One Nanobody and Its Mutants Against a Bacterial Nucleotidyltransferase Domain-Containing Protein

The target is a nucleotidyltransferase domain-containing protein from bacteria, and the binder is a nanobody. Residues are numbered sequentially along each chain as shown.

Target sequence: MKIHGATKTELNKILKRVIDAYQPEKIILFGSYAYGKPDSDSDLDLLIIKKTSDRFIDRWINIRQIVSDPKRSIPFDPIVLTPEEIEERLAMGDQFVEEIIKKGEVLYAA

Starting nanobody, the first parent: EVQLVESGGGVVQPGGSLRLSCVASRIPFARFLSAWYRQTPGNQRDWLATIFSNGKQYYADSVKGRFTVSRDNAKNTVYLQMNSLRPEDTALYYCRDYFGDYWGQGTLVTVSS

Folding the sequences together gives this model.
Amino acid sequence: MKIHGATKTELNKILKRVIDAYQPEKIILFGSYAYGKPDSDSDLDLLIIKKTSDRFIDRWINIRQIVSDPKRSIPFDPIVLTPEEIEERLAMGDQFVEEIIKKGEVLYAA
Amino acid sequence: EVQLVESGGGVVQPGGSLRLSCVASRIPFARFLSAWYRQTPGNQRDWLATIFSNGKQYYADSVKGRFTVSRDNAKNTVYLQMNSLRPEDTALYYCRDYFGDYWGQGTLVTVSS
């Protein structure tokens, strides 16, 4: 993990809110903060794995409402997939999802 | 209801180029994340490329350097530029919206001499 200081404080706030309100199966950090070179414009990229029948758009809206914070200065860009959707994408050779699973940092697992 | 329409497929000689388009409609406020896939007679759709709303791009090794994905956010359109086409690129090409889990109907690309 390449997250320190104020950015780590913001990540921990986001994690607590998501875990408490959404109860996901797993949260994985990916992108610059996990295996890249983060800078001041880098997003906090989270993959949230949640068993749900909700549509993609409704999951995204729900997470953004849960973590809404007008004082947050760091960009936050969540992706919410079900375990089945993860398996489907991996079976089709999706290297974006594969990279997250192989190189990402698990921040929470139920 | 999100709709995705692919176009730009056709018949081309080996070494040729084609540009595919995927127009997305009826996306109210969703962030649009799209991907391109192709399907050969073996029935499994293979992932080719993903492009995010902020322009980040990912490619399968089999097409890296030959295919380029791009987007025009004002038109809700993504493009797949395919260069140096080979007979093995013959397939039905699909676009997909990750956030909506929607697929287009596909556009056929045939590369033959």

All structures here are computed models, and whether a mutation strengthened, weakened or preserved binding was likewise judged by calculation, not by experiment.

The first mutant carried two mutations in CDR3 of the binder, Gly100 to Val and Asp101 to Val. In the parent, neither residue had a steady contact with the target. Predicted affinity was lower for the double mutant, so the parent was kept. The model could not place the new side chains reliably, so there were no contacts to explain the loss. One possibility is that the added bulk at Gly100 disturbed the loop.

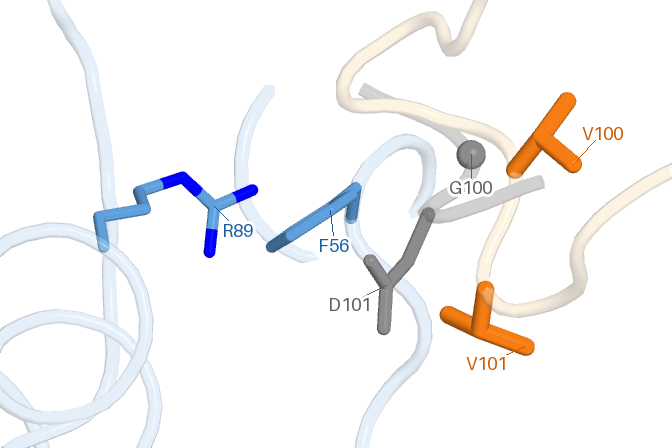
Binder mutations Gly100 to Val and Asp101 to Val, with the old side chains in gray, the new ones in orange and target residues Phe56 and Arg89 in blue; the mutant is laid onto the parent's pose. These views use one predicted model apiece and draw its polar contacts as dashes; the discussion ignores those that don't recur across predictions.

The next mutant exchanged two neighboring aromatics in CDR3: Tyr98 to Phe and Phe99 to Tyr. In the parent, Tyr98 lay against Arg89, Asp94 and Phe96 of the target and hydrogen-bonded to Asp94, while Phe99 packed on target Phe56. The swap was predicted to be tolerated, with affinity about the same, and the parent was not replaced. Phe98 lost the bond to Asp94 but packed on Ile79, Leu81, Arg89, Phe96 and Val97, and its backbone hydrogen-bonded to Arg89. Tyr99 touched Phe56 and Ile79, and the binder's Arg31 gained a salt bridge with Asp77. Probably the pair held its ground because both positions stayed aromatic.

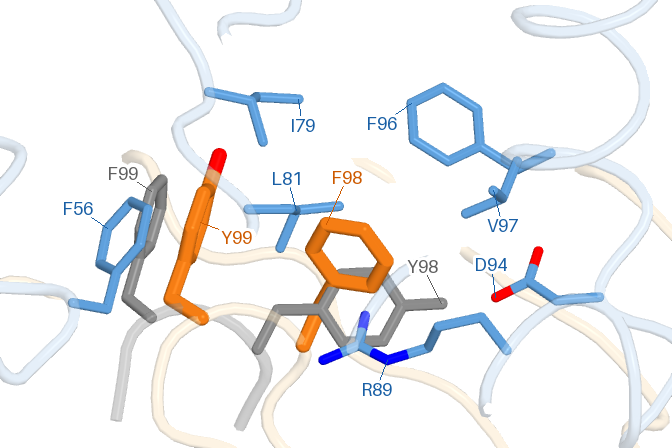
Binder mutations Tyr98 to Phe and Phe99 to Tyr, near target residues Phe56, Ile79, Leu81, Arg89, Asp94, Phe96 and Val97.

The same two positions changed again in a mutant with Tyr98 to Gly and Phe99 to Asp. The parent's side chains there were the ones just described, Tyr98 against Arg89, Asp94 and Phe96, and Phe99 against Phe56. The calculation strongly disfavored this pair, and the parent stood. No dependable pose came out for either new residue. A likely reason is that glycine has no side chain and aspartate is small and charged, so the aromatic surface at both positions was gone.

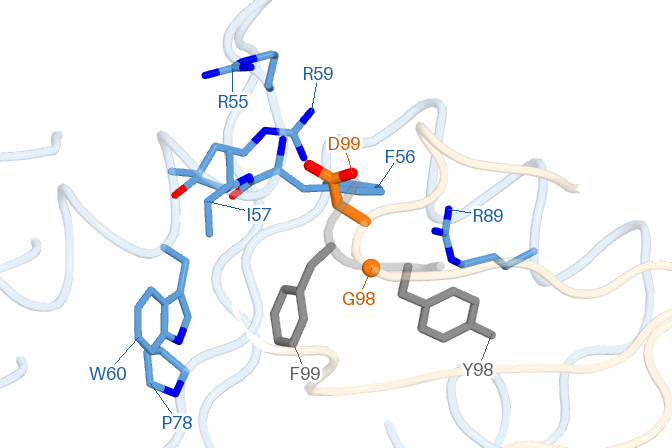
Binder mutations Phe99 to Asp and Tyr98 to Gly, laid onto the parent's pose, near target residues Arg55, Phe56, Ile57, Arg59, Trp60, Pro78 and Arg89.

Another mutant returned to the end of CDR3, with Gly100 to Glu and Asp101 to Tyr. Again, the parent residues made no steady contact with the target. This pair was predicted to be severely damaging, and it was not carried forward. The new side chains could not be positioned with confidence. As with valine, a large side chain in place of Gly100 may not have suited the loop, although the two mutations were never separated.

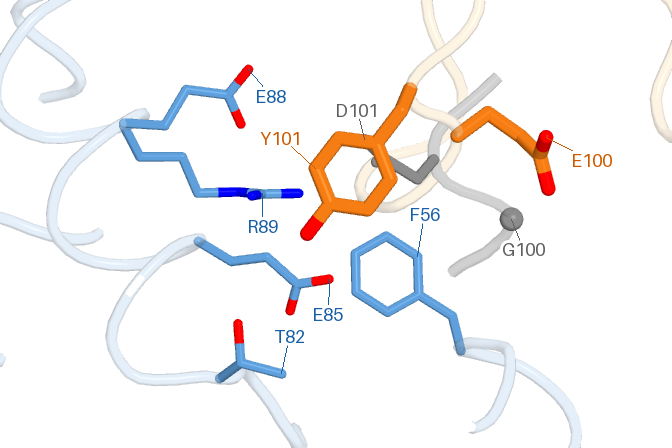
Binder mutations Asp101 to Tyr and Gly100 to Glu, laid onto the parent's pose, near target residues Phe56, Thr82, Glu85, Glu88 and Arg89.

Next came Tyr98 to Leu together with Phe99 to Pro. Tyr98 supplied packing on Arg89, Asp94 and Phe96 plus the hydrogen bond to Asp94, and Phe99 supplied packing on Phe56. Predicted affinity was much lower, leaving the parent in place. The model settled on no trustworthy arrangement for Leu98 or Pro99. Both replacements are nonpolar but not aromatic, which suggests that greasiness alone did not substitute for the rings.

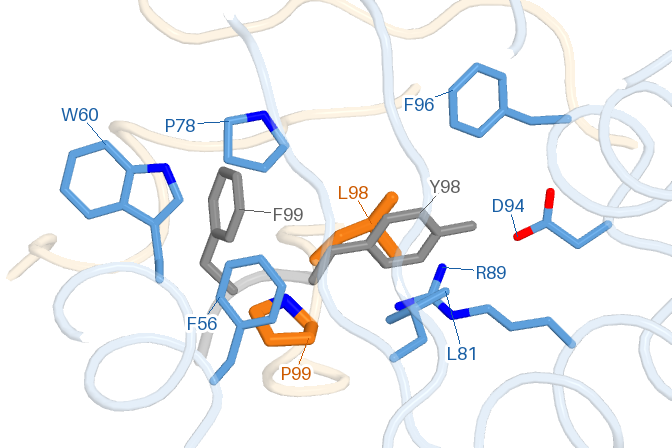
Binder mutations Tyr98 to Leu and Phe99 to Pro, near target residues Phe56, Trp60, Pro78, Leu81, Arg89, Asp94 and Phe96.

Tyr98 to Leu then appeared with a different partner, Asp101 to Lys. In the parent, Tyr98 had its contacts with Arg89, Asp94 and Phe96, and Asp101 had no steady contact. The double mutant was disfavored by the calculation and was dropped. Neither new side chain had a reliable position. Leucine cannot make the side-chain hydrogen bond that Tyr98 made to Asp94, which may have contributed, but the share due to Lys101 is unknown.

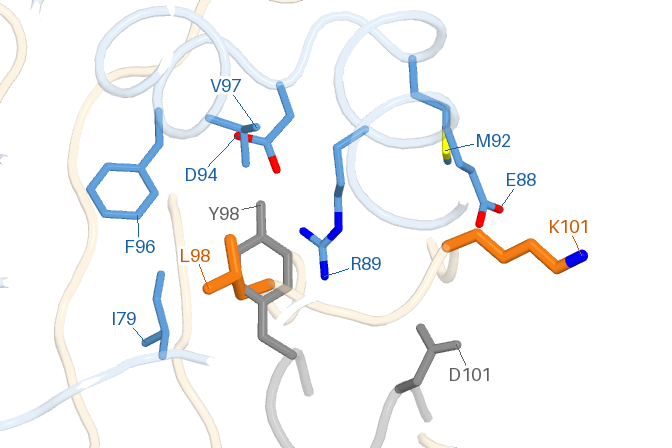
Binder mutations Tyr98 to Leu and Asp101 to Lys, near target residues Ile79, Glu88, Arg89, Met92, Asp94, Phe96 and Val97.

One mutant joined CDR2 to CDR3: Tyr58 to Phe, with Tyr98 to Leu. Tyr58 packed on target Phe96, a residue that Tyr98 also touched alongside Arg89 and Asp94. Predicted affinity was lower, and the parent remained. The contacts of Phe58 and Leu98 were not resolved with confidence. Phenylalanine keeps the ring of tyrosine, so Leu98 looks like the likelier source of trouble, but this mutant cannot prove it.

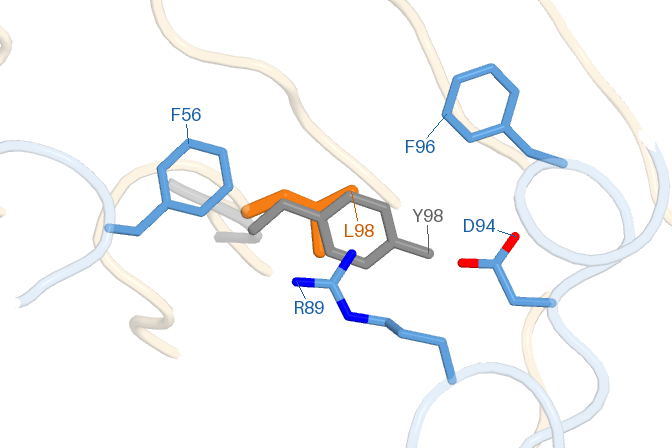
Binder mutation Tyr98 to Leu from this double mutant, near target residues Phe56, Arg89, Asp94 and Phe96.

A triple mutant in CDR3 combined Tyr98 to Leu, Phe99 to Tyr and Asp101 to Arg. The parent's Tyr98 and Phe99 packed as before, on Arg89, Asp94 and Phe96 and on Phe56, while Asp101 had no steady partner. The combination was predicted to be highly damaging, so nothing was carried forward. Once more the modelled positions were too uncertain to read. Tyr99 had been tolerated beside Phe98, so the loss may lie with Leu98, Arg101 or the combination.

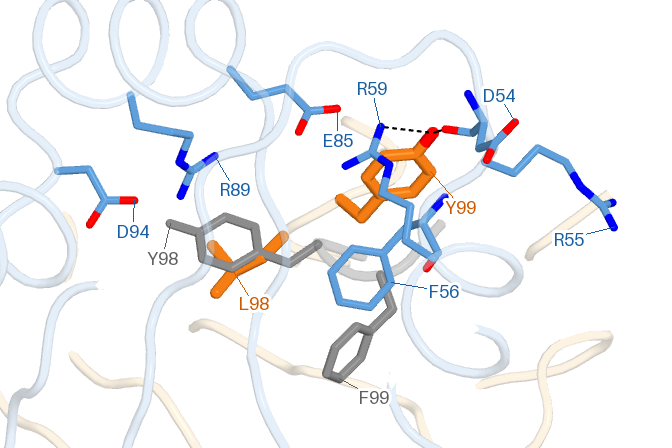
Binder mutations Phe99 to Tyr and Tyr98 to Leu from this triple mutant, near target residues Asp54, Arg55, Phe56, Arg59, Glu85, Arg89 and Asp94.

Asp97 to Phe was then paired with Tyr98 to Phe. Asp97, in CDR3, had no steady contact with the target in the parent, whereas Tyr98 packed on Arg89, Asp94 and Phe96 and hydrogen-bonded to Asp94. The calculation rated this pair far below the parent, which was retained. No confident contacts could be assigned. Since Phe98 had been tolerated in an earlier pair, suspicion falls on exchanging the charged Asp97 for a bulky, greasy ring.

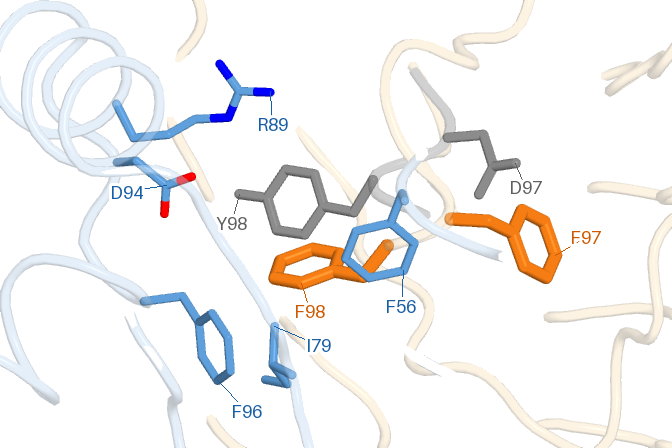
Binder mutations Tyr98 to Phe and Asp97 to Phe, near target residues Phe56, Ile79, Arg89, Asp94 and Phe96.

A single mutation followed at the start of CDR3: Arg96 to Tyr. In the parent, Arg96 formed a salt bridge with Glu88 of the target, though it also sat near the like-charged Arg89. Predicted affinity fell sharply, and the parent kept its arginine. The model gave no dependable location for Tyr96. Tyrosine carries no positive charge, so loss of the salt bridge to Glu88 is the simplest explanation.

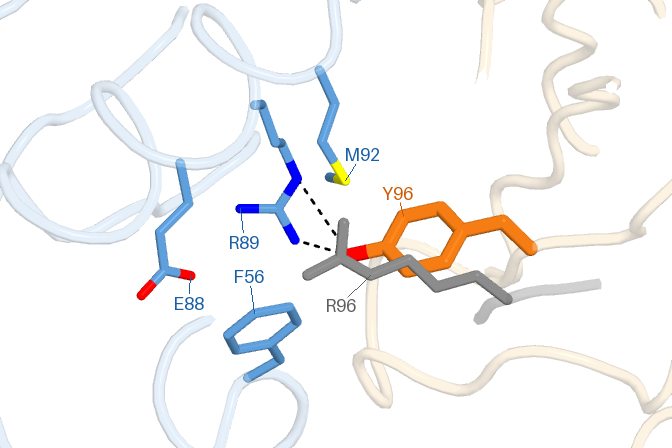
Binder mutation Arg96 to Tyr, near target residues Phe56, Glu88, Arg89 and Met92.

Attention moved to CDR1 with Ala30 to Gly and Leu33 to Ile. Neither parent residue had a steady contact with the target. This pair was predicted to be advantageous, and the double mutant became the new parent. Gly30 and Ile33 still made no steady contact themselves, but the neighboring Phe29 of the binder now packed on Ile57, Trp60 and Ile61. These small changes may have acted indirectly, by letting the loop present Phe29 differently.

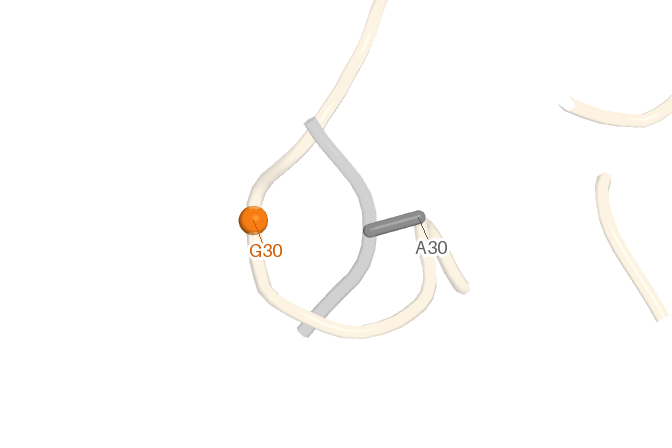
Binder mutation Ala30 to Gly, with the old binder laid onto the new pose and no target residue close enough to be drawn.

From this parent, a triple mutant carried Thr50 to Ala in CDR2 and Phe99 to His and Gly100 to Arg in CDR3. Thr50 had no steady contact, Phe99 now packed on Ile57 and Trp60, and Gly100 grazed Phe56. The calculation heavily disfavored the triple mutant, and the parent was unchanged. The binder settled in a different pose, where Ala50 only brushed Trp60, His99 packed on Pro75, and Arg100 formed a salt bridge with Asp41. That new charge pair evidently did not compensate for what was lost, perhaps including the packing of Phe99.

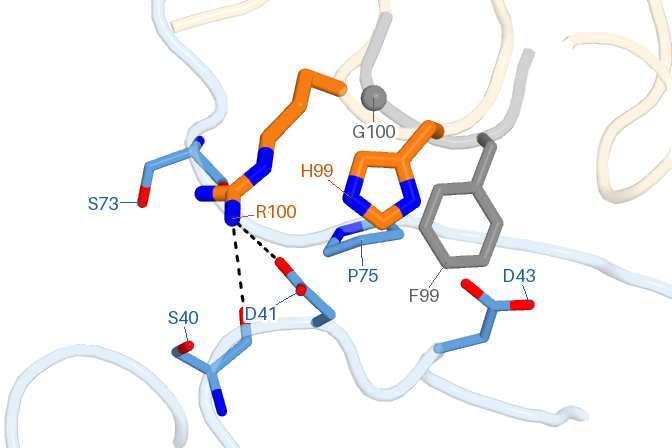
Binder mutations Phe99 to His and Gly100 to Arg, with the old binder laid onto the new pose, near target residues Ser40, Asp41, Asp43, Ser73 and Pro75.

Another triple mutant combined Phe52 to Ile in CDR2 with Phe99 to Trp and Asp101 to Gly in CDR3. In the parent, Phe52 packed on Ile79 and Phe96, Phe99 on Ile57 and Trp60, and Asp101 on Phe56 while forming a salt bridge with Arg89. Predicted affinity was higher, and all three mutations passed into the new parent. Ile52 kept Phe96 only, Trp99 lightly touched Phe56, Ile57, Trp60, Asp77 and Pro78, and Gly101 had no steady contact. Elsewhere in the binder, Trp47 packed on Met92, Thr50 packed on Phe96, and Arg31 traded its contacts with Trp60 and Asp77 for a salt bridge with Asp43; Phe29 let go of Ile61. The gains elsewhere may have outweighed the lost salt bridge of Asp101, but no single mutation can be credited.

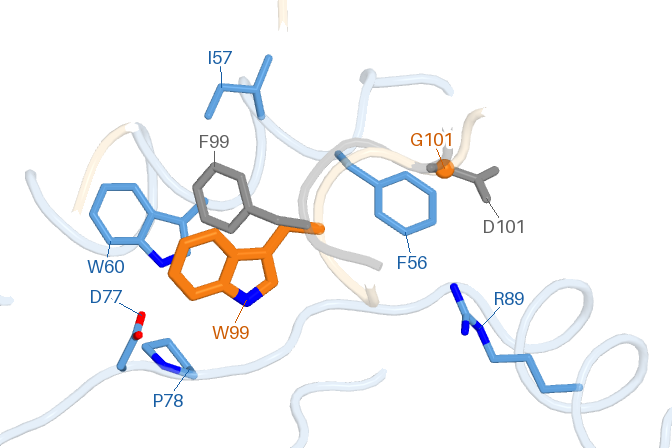
Binder mutations Phe99 to Trp and Asp101 to Gly, near target residues Phe56, Ile57, Trp60, Asp77, Pro78 and Arg89.

The mutant after that held Ile33 to Lys in CDR1 and Tyr98 to Arg and Gly101 to Ser in CDR3. Ile33 packed on Ile79; Tyr98 packed on Ile79, Arg89, Asp94 and Phe96 and hydrogen-bonded to Asp94; Gly101 touched nothing steadily. The set was predicted to be very damaging, and the parent went on as it was. None of the three new side chains could be placed reliably. Putting positive charges where Ile33 and Tyr98 had met nonpolar residues, and near Arg89, is a plausible cause.

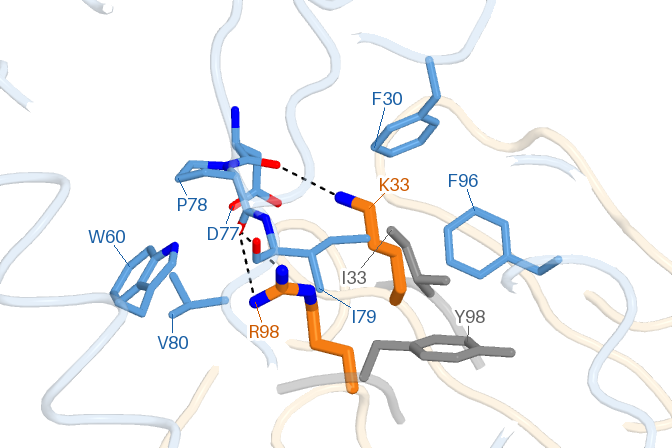
Binder mutations Tyr98 to Arg and Ile33 to Lys, near target residues Phe30, Trp60, Asp77, Pro78, Ile79, Val80 and Phe96.

A single mutation then took Trp99 to Lys. In the parent, Trp99 made only light contact with Phe56, Ile57, Trp60, Asp77 and Pro78. The change was favored by the calculation, and Lys99 entered the parent. Lys99 packed on Phe56 and formed a salt bridge with Asp77, while the backbone of Tyr98 gained a hydrogen bond to Arg89. The binder also gave up the packing of Trp47 on Met92 and a backbone hydrogen bond from Asp97 to Arg89. The likely benefit was a positive charge meeting the negative Asp77.

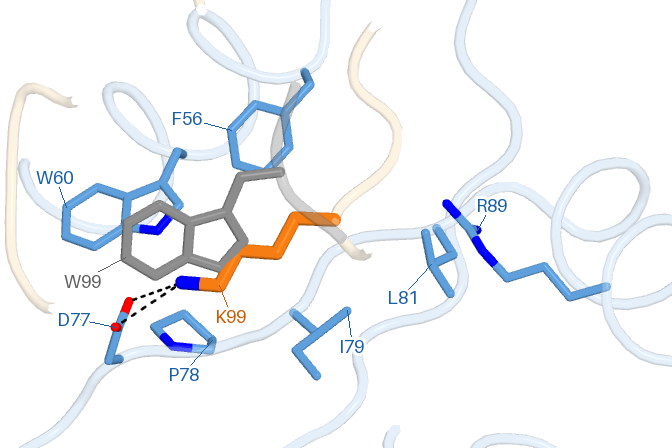
Binder mutation Trp99 to Lys, near target residues Phe56, Trp60, Asp77, Pro78, Ile79, Leu81 and Arg89.

Three mutations came together next: Ser53 to Pro in CDR2, and Arg96 to Tyr and Tyr98 to Leu in CDR3. Ser53 had no steady contact. Arg96 held its salt bridge with Glu88, and Tyr98 packed on Ile79, Arg89, Phe96 and Val97, with its backbone bonded to Arg89. Predicted affinity was lower, and the parent was retained. Here the contacts were readable: Tyr96 packed on and hydrogen-bonded to Arg89, and Leu98 packed on Ile79, Leu81, Arg89, Phe96 and Val97. Ile33 gained packing on Phe96, Tyr37 a hydrogen bond to Arg89, and Lys99 one to the backbone of Asp77. Despite these gains, the salt bridge to Glu88 was gone, which may be part of the cost.

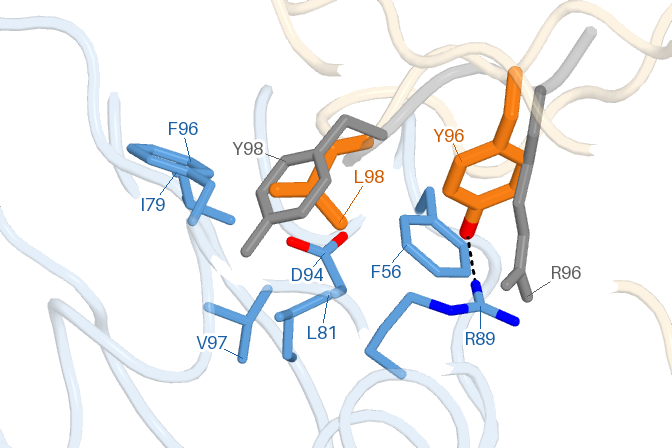
Binder mutations Tyr98 to Leu and Arg96 to Tyr, near target residues Phe56, Ile79, Leu81, Arg89, Asp94, Phe96 and Val97.

Tyr98 to Leu was then made alone. The parent residue packed on Ile79, Arg89, Phe96 and Val97, and its backbone hydrogen-bonded to Arg89. By itself the mutation was predicted to be strongly damaging, and Tyr98 stayed. No reliable pose was obtained for Leu98. With no partner to share the blame, the result points to a need for the aromatic ring, which leucine lacks.

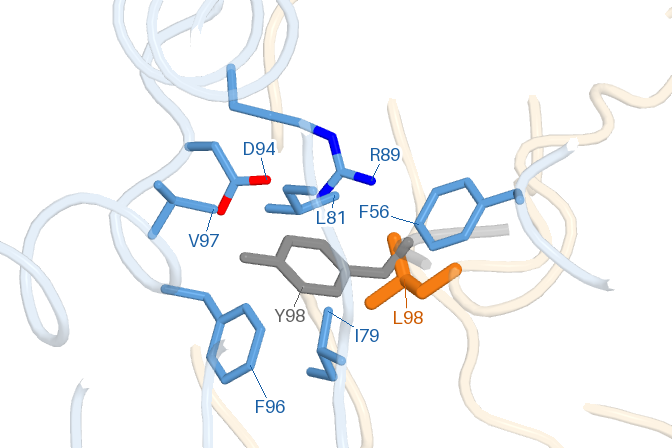
Binder mutation Tyr98 to Leu on its own, near target residues Phe56, Ile79, Leu81, Arg89, Asp94, Phe96 and Val97.

A further triple mutant had Gly30 to Pro in CDR1 with Tyr58 to Gly and Tyr59 to Trp in CDR2. Gly30 merely skimmed Asp77, Tyr58 packed on Phe96 and Glu99 and hydrogen-bonded to Glu99, and the backbone of Tyr59 hydrogen-bonded to Gln95. The calculation placed this mutant far below the parent, and none of it was kept. The new residues had no trustworthy positions. Glycine at 58 has no side chain to replace the packing and hydrogen bond of tyrosine, a probable contributor among the three.

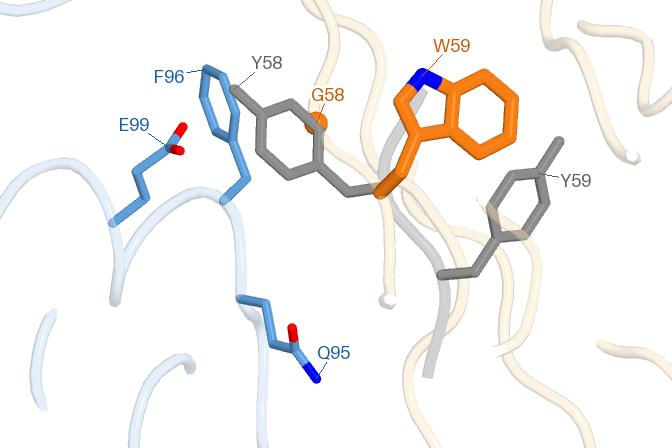
Binder mutations Tyr58 to Gly and Tyr59 to Trp, near target residues Gln95, Phe96 and Glu99.

The best design overall was therefore the parent that gained Lys99. It differs from the starting nanobody by Ala30 to Gly, Leu33 to Ile, Phe52 to Ile, Phe99 to Lys and Asp101 to Gly, and its predicted affinity is far higher, though its modelled interface is only moderately certain.

Final nanobody: EVQLVESGGGVVQPGGSLRLSCVASRIPFGRFISAWYRQTPGNQRDWLATIISNGKQYYADSVKGRFTVSRDNAKNTVYLQMNSLRPEDTALYYCRDYKGGYWGQGTLVTVSS

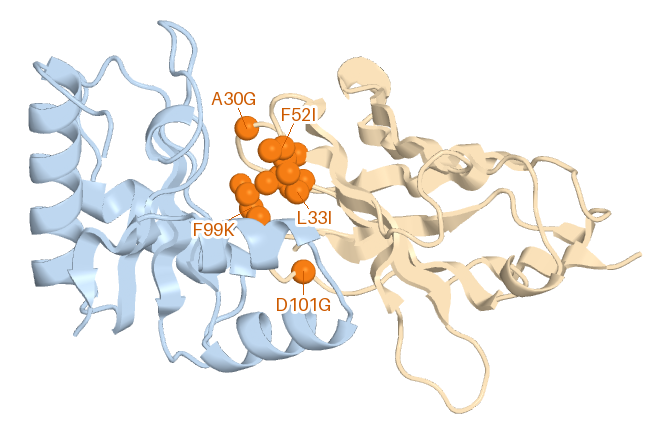
The whole final complex, with the target in pale blue, the binder in pale orange and the side chains that differ from the start as orange spheres.

What the predictions favor for this target is a binder that joins aromatic packing to well-placed charges. In CDR3, position 96 should be positive, to pair with target Glu88; tyrosine there lost alone and in combination. Position 98 should be aromatic, to cover Ile79, Arg89, Phe96 and Val97. Leucine lost in every mutant that carried it, including alone, and glycine and arginine lost in combinations. Phenylalanine held level in one pair and lost in another, so tyrosine is the safer choice.

Position 99 faces Phe56 and Asp77, and lysine suits both, beating tryptophan in a direct comparison. Aspartate, proline and histidine appeared there only in losing combinations. Gly100 is best left alone, since every larger residue tried there came in a mutant that lost. Gly101 belongs to the best design, but its own effect was never isolated.

In CDR2, Thr50, Ile52 and Tyr58 gather around Phe96, while Tyr58 and Lys56 engage Glu99; a side chain able to both pack and hydrogen-bond seems useful at 58. In CDR1, Gly30 and Ile33 were favored as a pair, and Phe29 lies on Trp60. The framework adds Trp47 against the stretch from Met92 to Gln95, Gln44 bonded to the backbone of Ala91, and Glu1 paired with Arg55. None of these framework residues was mutated, so their value is inferred from contacts alone. The changes to avoid are those that strip the ring from position 98, remove the positive charge at 96, or add bulk at Gly100.